Scientist: The target is a nucleotidyltransferase from Roseofilum.

Target sequence: MSSILAHRETIKTYGVRSFGVFGSFQRGEADDESDVDVFVVFEPEQKTFRNFMDLCFFLEDLFGRRINLVTPESLSPHFGNQILQEVEYVCLT

Starting binder: NEEEKERKQLEETKKKIKKLVDKIKGETDKKKKEKLIAELIKLMMEVSAKNPGHMKEFRQIFRDLNVSQNEARKALAQ

Predicted starting complex, target first:
């Protein structure tokens, strides 16, 4: 979480409106092989494949791990609610 | 109607993406592979502009193809 806060201006350059962590990292259950699960809401005009991929690459470099980046558009009707309840949001402002 | 026409065009572009993925898997020439990856990304950007829900799936395709981060960054910068 603190690494994300330290880079919040960079994260905002990719058009990110909201940023949160969920899954094993949010629960404190991650091991050395765990992916980092993040939930991202882009600004409407910044919701592009370029921004999505650039953010993924930046986070991979930052965490040194594989990133599972989830957006509202990729949430399933069956499991999306569980993710939204679990997400711990970071203040980007 | 325009909605049906757009749906058909989207499905055709998705089929082109699938064909390109298969072509890249079989390509051994580095230069030709780079060109195919650049074409693939162009189509993915086109689909994602209309349907953002596909972006995660498209990223997984790059992982399945073993496209390096540097190769992908280069293609996206075009």
């Amino acid at each position: 979480m603190s690494s994300i806060l330290a880079h919040r201006e960079t994260i905002k350059t990719y058009g990110v409106r909201s940023f949160g962590v969920f899954g094993s990292f949010q629960r404190g259950e991650a091991d050395d092989e765990s992916d980092v699960d993040v939930f991202v809401v882009f600004e409407p005009e910044q919701k592009t494949f370029r921004n999505f991929m650039d953010l993924c690459f930046f986070l991979e470099d930052l965490f040194g791990r594989r990133i599972n980046l989830v957006t509202p558009e990729s949430l399933s009707p069956h499991f999306g609610n569980q993710i939204l309840q679990e997400v711990e949001y970071v203040c980007l402002t | 109607n325009e909605e049906e026409k757009e749906r058909k065009q989207l499905e055709e572009t998705k089929k082109k993406i699938k064909k390109l993925v298969d072509k890249i898997k079989g390509e051994t020439d580095k230069k030709k592979k780079e060109k195919l990856i650049a074409e693939l990304i162009k189509l993915m950007m086109e689909v994602s502009a209309k349907n953002p829900g596909h972006m995660k799936e498209f990223r997984q395709i790059f992982r399945d193809l073993n496209v390096s981060q540097n190769e992908a960054r280069k293609a996206l910068a075009q």

All structures and outcomes here are computed, not measured.

What are the binder edits Phe58His and Leu76Met predicted to do to binding?

Colleague: It weakens. Phe58 lay against target Phe49, and Leu76 against target Met53. The variant has no reliable pose, so contacts can't explain the loss.

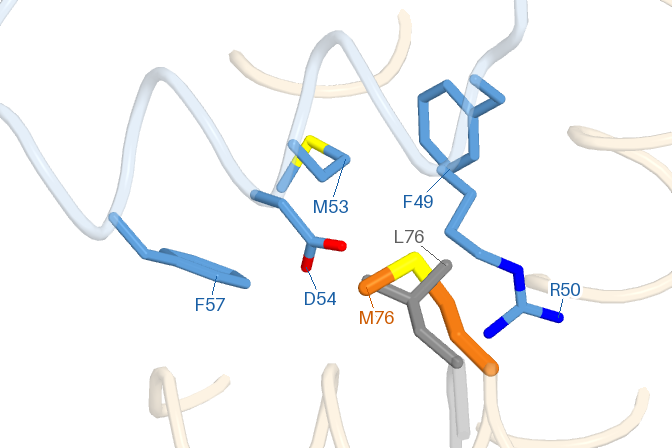
Leu76Met near target Phe49, Arg50 and Met53, with the old side chain gray, the new orange and target residues blue. Throughout, dashed lines are the polar contacts of just the one model drawn; the text counts only contacts that most of the models share.

Scientist: True or false: with Pro52Val and Arg63Tyr, predicted binding falls below that of the running best, our starting design.

Colleague: False; it's about equal. Val52 keeps target Glu73 but loses target Lys47. Tyr63 trades a salt bridge to target Glu60 for a hydrogen bond and removes a positive charge beside target Arg66. These effects may cancel, and the starting design stays.

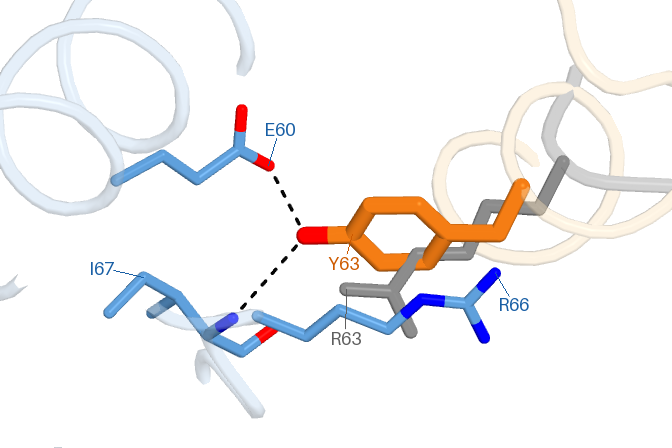
Arg63Tyr with target Glu60, Arg66 and Ile67.

Scientist: Do Arg59Leu and Leu76Met hurt or help predicted binding?

Colleague: Neither, so they aren't kept. Leu59 loses the salt bridge to target Glu60 but still covers target Phe52, Met53 and Cys56, suggesting that nonpolar contact matters most here. Met76 holds on to target Met53, which makes Phe58His the likelier cause of the earlier loss.

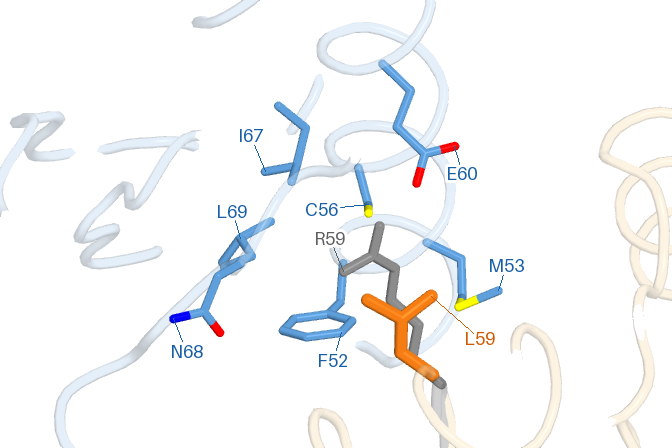
Arg59Leu with target Phe52, Met53, Cys56 and Glu60.

Scientist: Would you keep or drop Ser48Tyr, Gln69Arg and Ala77Gln?

Colleague: Drop them; predicted binding suffers badly. Ser48 sat against target Phe49, Gln69 against target Phe57, and Ala77 grazed target Arg50. Larger side chains might crowd the interface, but without a dependable pose that's a guess.

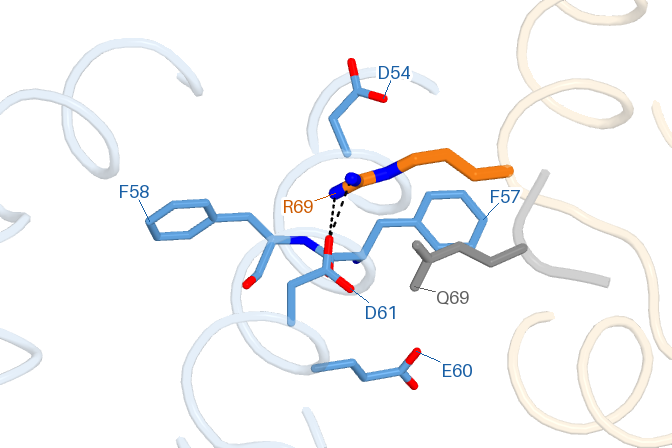
Gln69Arg near target Phe57, Glu60 and Asp61.

Scientist: Does the variant with Gly53Gln and Gln69Arg gain or lose predicted affinity?

Colleague: It gains, becoming the running best. On the binder's fourth helix, Arg69 stays against target Phe57 and replaces a hydrogen bond to target Glu60 with salt bridges to target Glu60 and Asp61. A positive charge suits that acidic patch. Gln53 also rests on target Glu73, which glycine hardly reached, so either edit could contribute.

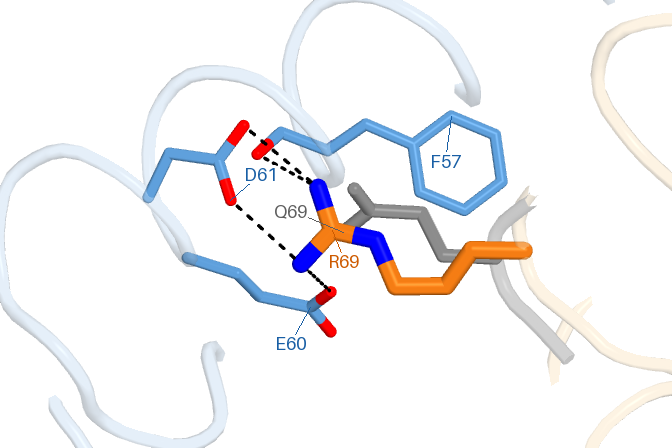
Gln69Arg with target Phe57, Glu60 and Asp61.

Scientist: What follows for predicted binding from Phe62Tyr and Arg69Lys?

Colleague: It weakens. Tyr62 keeps target Met53 but leaves target Phe49. Lys69 pairs with target Asp61 but loses target Glu60, perhaps because its amine can't span the acids as arginine's broad tip does.

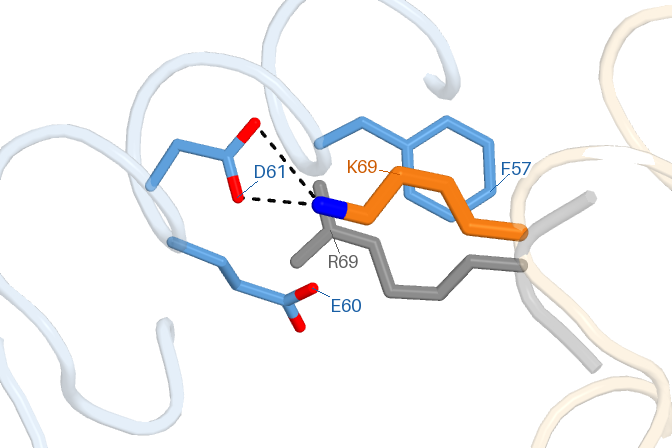
Arg69Lys with target Phe57, Glu60 and Asp61.

Scientist: True or false: Ile41Met, Gln53Ser and Arg73Tyr leave predicted binding below the running best.

Colleague: True, far below. Ile41 had no lasting contact, Gln53 touched target Glu73, and Arg73 lay on target Phe57 while pairing with target Asp61. Tyrosine lacks that charge, but the pose is too uncertain to assign a cause.

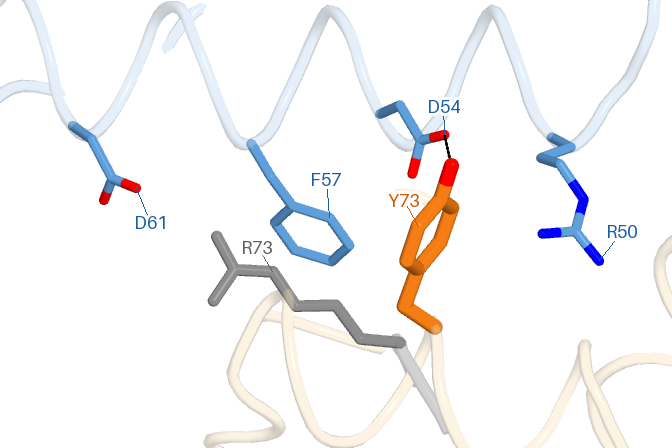
Arg73Tyr near target Phe57 and Asp61.

Scientist: Say whether Met45Glu and Arg73Val hurt or help in the prediction.

Colleague: They hurt. Glu45 stays on target Phe49 and adds hydrogen bonds to the target backbone, but placing a charge beside that ring may be costly. Short Val73 loses arginine's contacts with target Phe57 and Asp61.

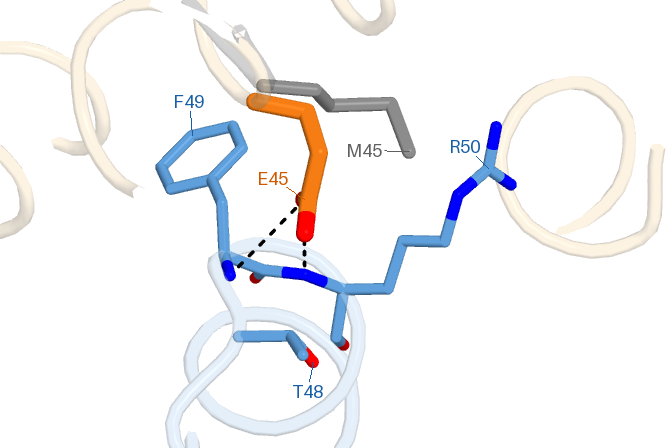
Met45Glu with target Thr48, Phe49 and Arg50.

Scientist: Keep or drop Met44Phe and Met55Trp?

Colleague: Drop them; modelled binding suffers. Phe44 meets target Phe49 as methionine did. Trp55 retains target Phe49 and Phe52 and reaches target Phe42, Lys47 and Thr48, while binder Pro52 loses that lysine. The broader contact doesn't explain the decline; rigid rings may simply fit less well than flexible methionines.

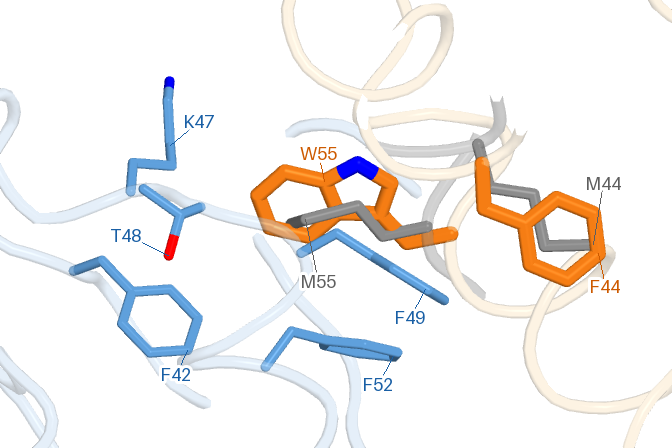
Met55Trp and Met44Phe with target Phe42, Lys47, Phe49 and Phe52.

Scientist: Is predicted affinity gained or lost with Ile41Val, Lys56Arg and Phe62Leu?

Colleague: Gained, by a wide margin, making this the running best. On the third helix, Arg56 keeps lysine's hydrogen bond to target Asn68, adds one to the backbone of target Leu69, and lies against target Phe52 and Val70. Its flat, hydrogen-bonding tip plausibly suits this exposed strand. Leu62 keeps target Phe49 but loses target Met53, and Val41 makes no lasting contact. No edit's share is isolated.

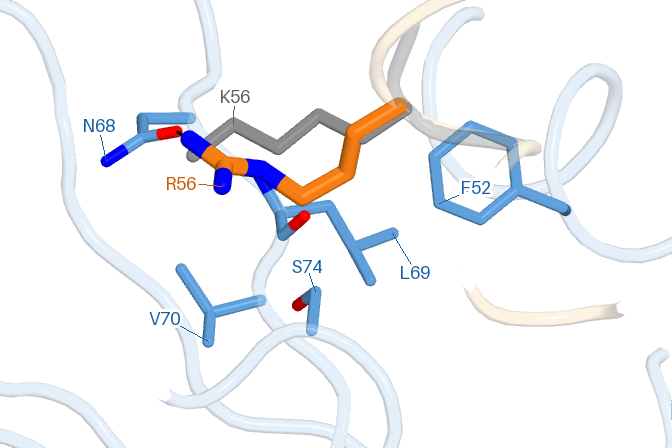
Lys56Arg with target Phe52, Asn68, Leu69 and Val70.

Scientist: How does predicted binding respond to Gln53Arg, Arg59Tyr and Leu76Asp?

Colleague: It becomes much weaker. Arg53 still touches target Glu73. Tyr59 keeps its nonpolar contacts but reduces the salt bridge with target Glu60 to a hydrogen bond. Asp76 pairs with target Arg50, yet abandons target Phe49 and Met53. Binder Arg56 and Arg69 lose contacts too, so the new ion pair probably can't repay the disruption.

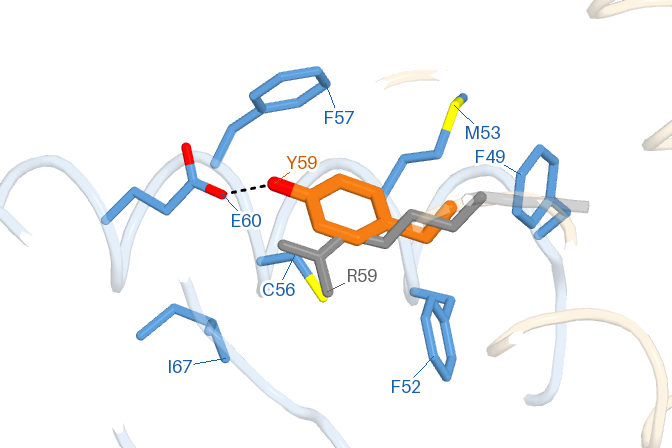
Arg59Tyr with target Phe52, Met53, Phe57 and Glu60.

Scientist: True or false: with Arg56Ala, Glu57Ala and Arg59Pro, the binder is expected to bind less well.

Colleague: True, much less well. Ala56 loses the hydrogen bonds to the target strand. Pro59 keeps nonpolar contacts but loses target Glu60 and the backbone of target Ile67, and proline may distort the helix. Binder position 57 has no steady contact either way.

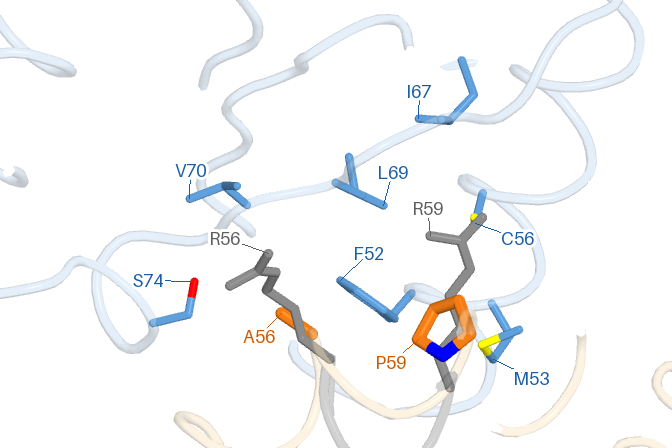
Arg59Pro and Arg56Ala with target Phe52, Met53, Ile67 and Leu69.

Scientist: Do Arg56Ala, Arg59Gln and Arg69Pro help or hurt?

Colleague: They hurt predicted binding greatly. No trustworthy pose emerges, but they remove the arginines that engaged target Asn68, Glu60 and Asp61, a likely cause.

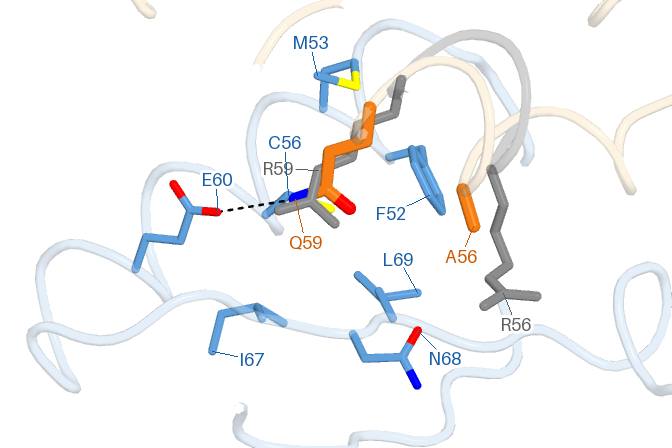
Arg59Gln and Arg56Ala near target Phe52, Glu60 and Asn68.

Scientist: Would you keep Arg56Ala, Arg59Pro and Ala72Ile?

Colleague: No; predicted binding falls sharply. Ala56 only brushes the target, and Pro59 loses arginine's polar contacts along with target Cys56. Ile72 touches target Phe57 just as alanine did, apparently offering no compensation.

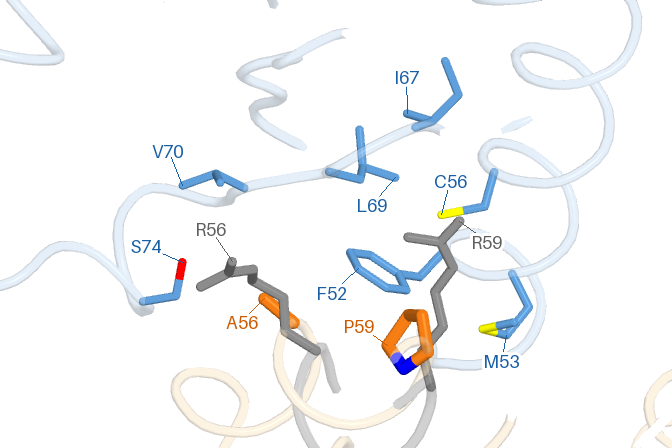
Arg59Pro and Arg56Ala with target Phe52, Met53, Cys56 and Leu69.

Scientist: Tell me whether Met45Phe with Gln78Leu gains or loses predicted affinity.

Colleague: It loses a great deal. Met45, on the second helix, nestled against target Phe49, whereas Phe45 scarcely reaches it. The binder's last residue has no steady contact before or after, so the methionine is the likelier loss.

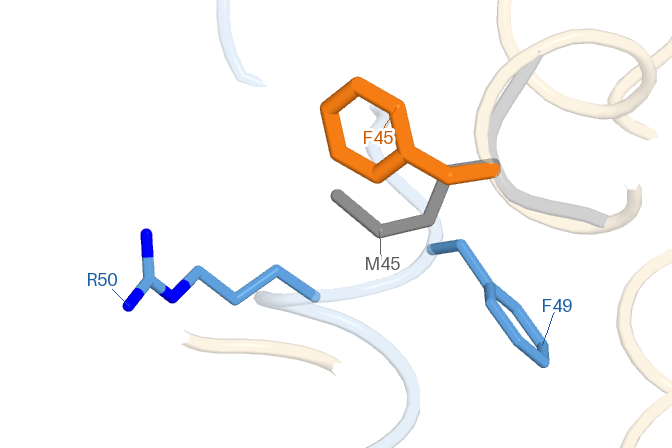
Met45Phe with target Phe49 and Arg50.

Scientist: What is the predicted consequence of Met45Tyr and Arg69Asn?

Colleague: Much weaker binding. Tyr45 leaves target Phe49 for target Arg50, again suggesting that a ring fits poorly here. Neutral Asn69 hydrogen-bonds to target Glu60 but forms no salt bridges, although binder Arg73 picks up target Asp61.

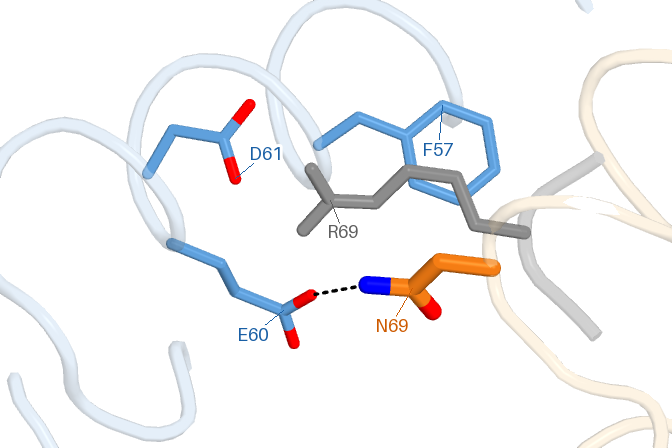
Arg69Asn with target Phe57, Glu60 and Asp61.

Scientist: True or false: Arg69Met and Ala77Leu lower predicted binding.

Colleague: True. Met69 preserves contact with target Phe57 but cannot pair with target Glu60 or Asp61. Leu77, like alanine, only skims target Arg50, so the missing charge is the probable cause.

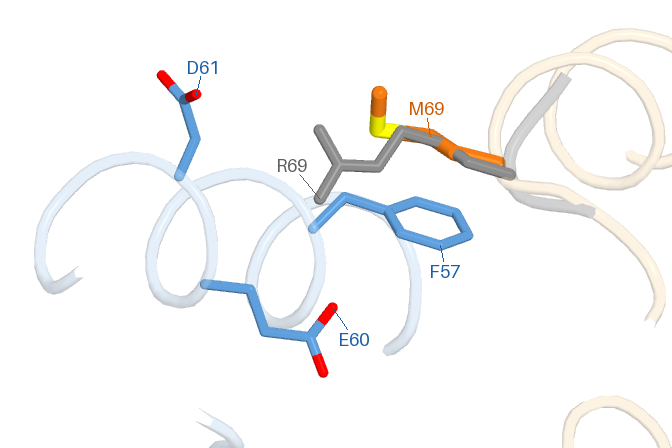
Arg69Met with target Phe57, Glu60 and Asp61.

Scientist: Do Arg56His, Arg63Met and Leu76Tyr hurt or help modelled binding?

Colleague: They hurt. Shorter His56 keeps target Asn68 but loses target Phe52, Leu69 and Val70, and Tyr76 loses target Phe49. Met63 removes the like charge beside target Arg66, but any benefit seems outweighed.

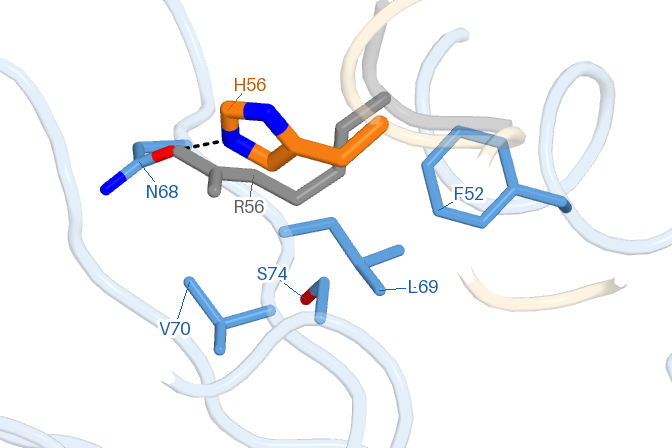
Arg56His with target Phe52, Asn68, Leu69 and Val70.

Scientist: Which design is best overall?

Colleague: The one carrying Ile41Val, Gly53Gln, Lys56Arg, Phe62Leu and Gln69Arg. It has a confidently modelled interface and is predicted to bind far better than the start.

Final binder: NEEEKERKQLEETKKKIKKLVDKIKGETDKKKKEKLIAELVKLMMEVSAKNPQHMREFRQILRDLNVSRNEARKALAQ

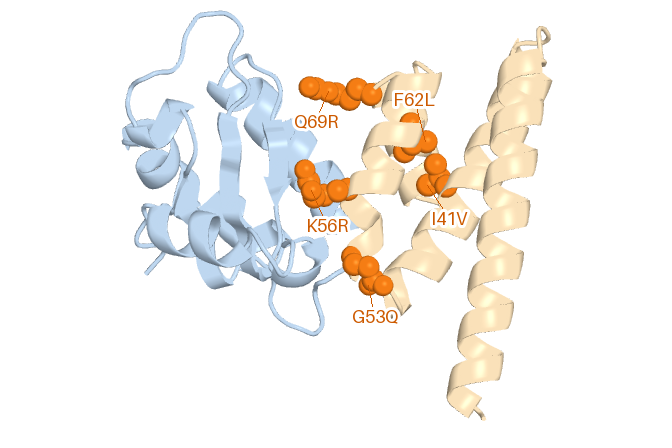
The whole final complex, with the target pale blue, the binder pale orange and side chains that differ from the start as orange spheres.

Scientist: What does this target want from a binder?

Colleague: The predictions favor a mostly nonpolar cradle for target Phe49, formed by binder Met44, Met45, Ser48, Met55, Phe58, Leu62 and Leu76. Binder position 59 needs to cover target Phe52, Met53 and Cys56, which arginine or leucine can do. Arginine is favored at binder position 56, against the target strand from Asn68 to Val70, and at 69, across target Phe57, Glu60 and Asp61.

The predictions disfavor new aromatic rings or acidic residues in the cradle, proline within the contacting helices, and replacing Arg56 or Arg69, even with lysine. Since the edits came in groups, these preferences for individual positions remain inferences.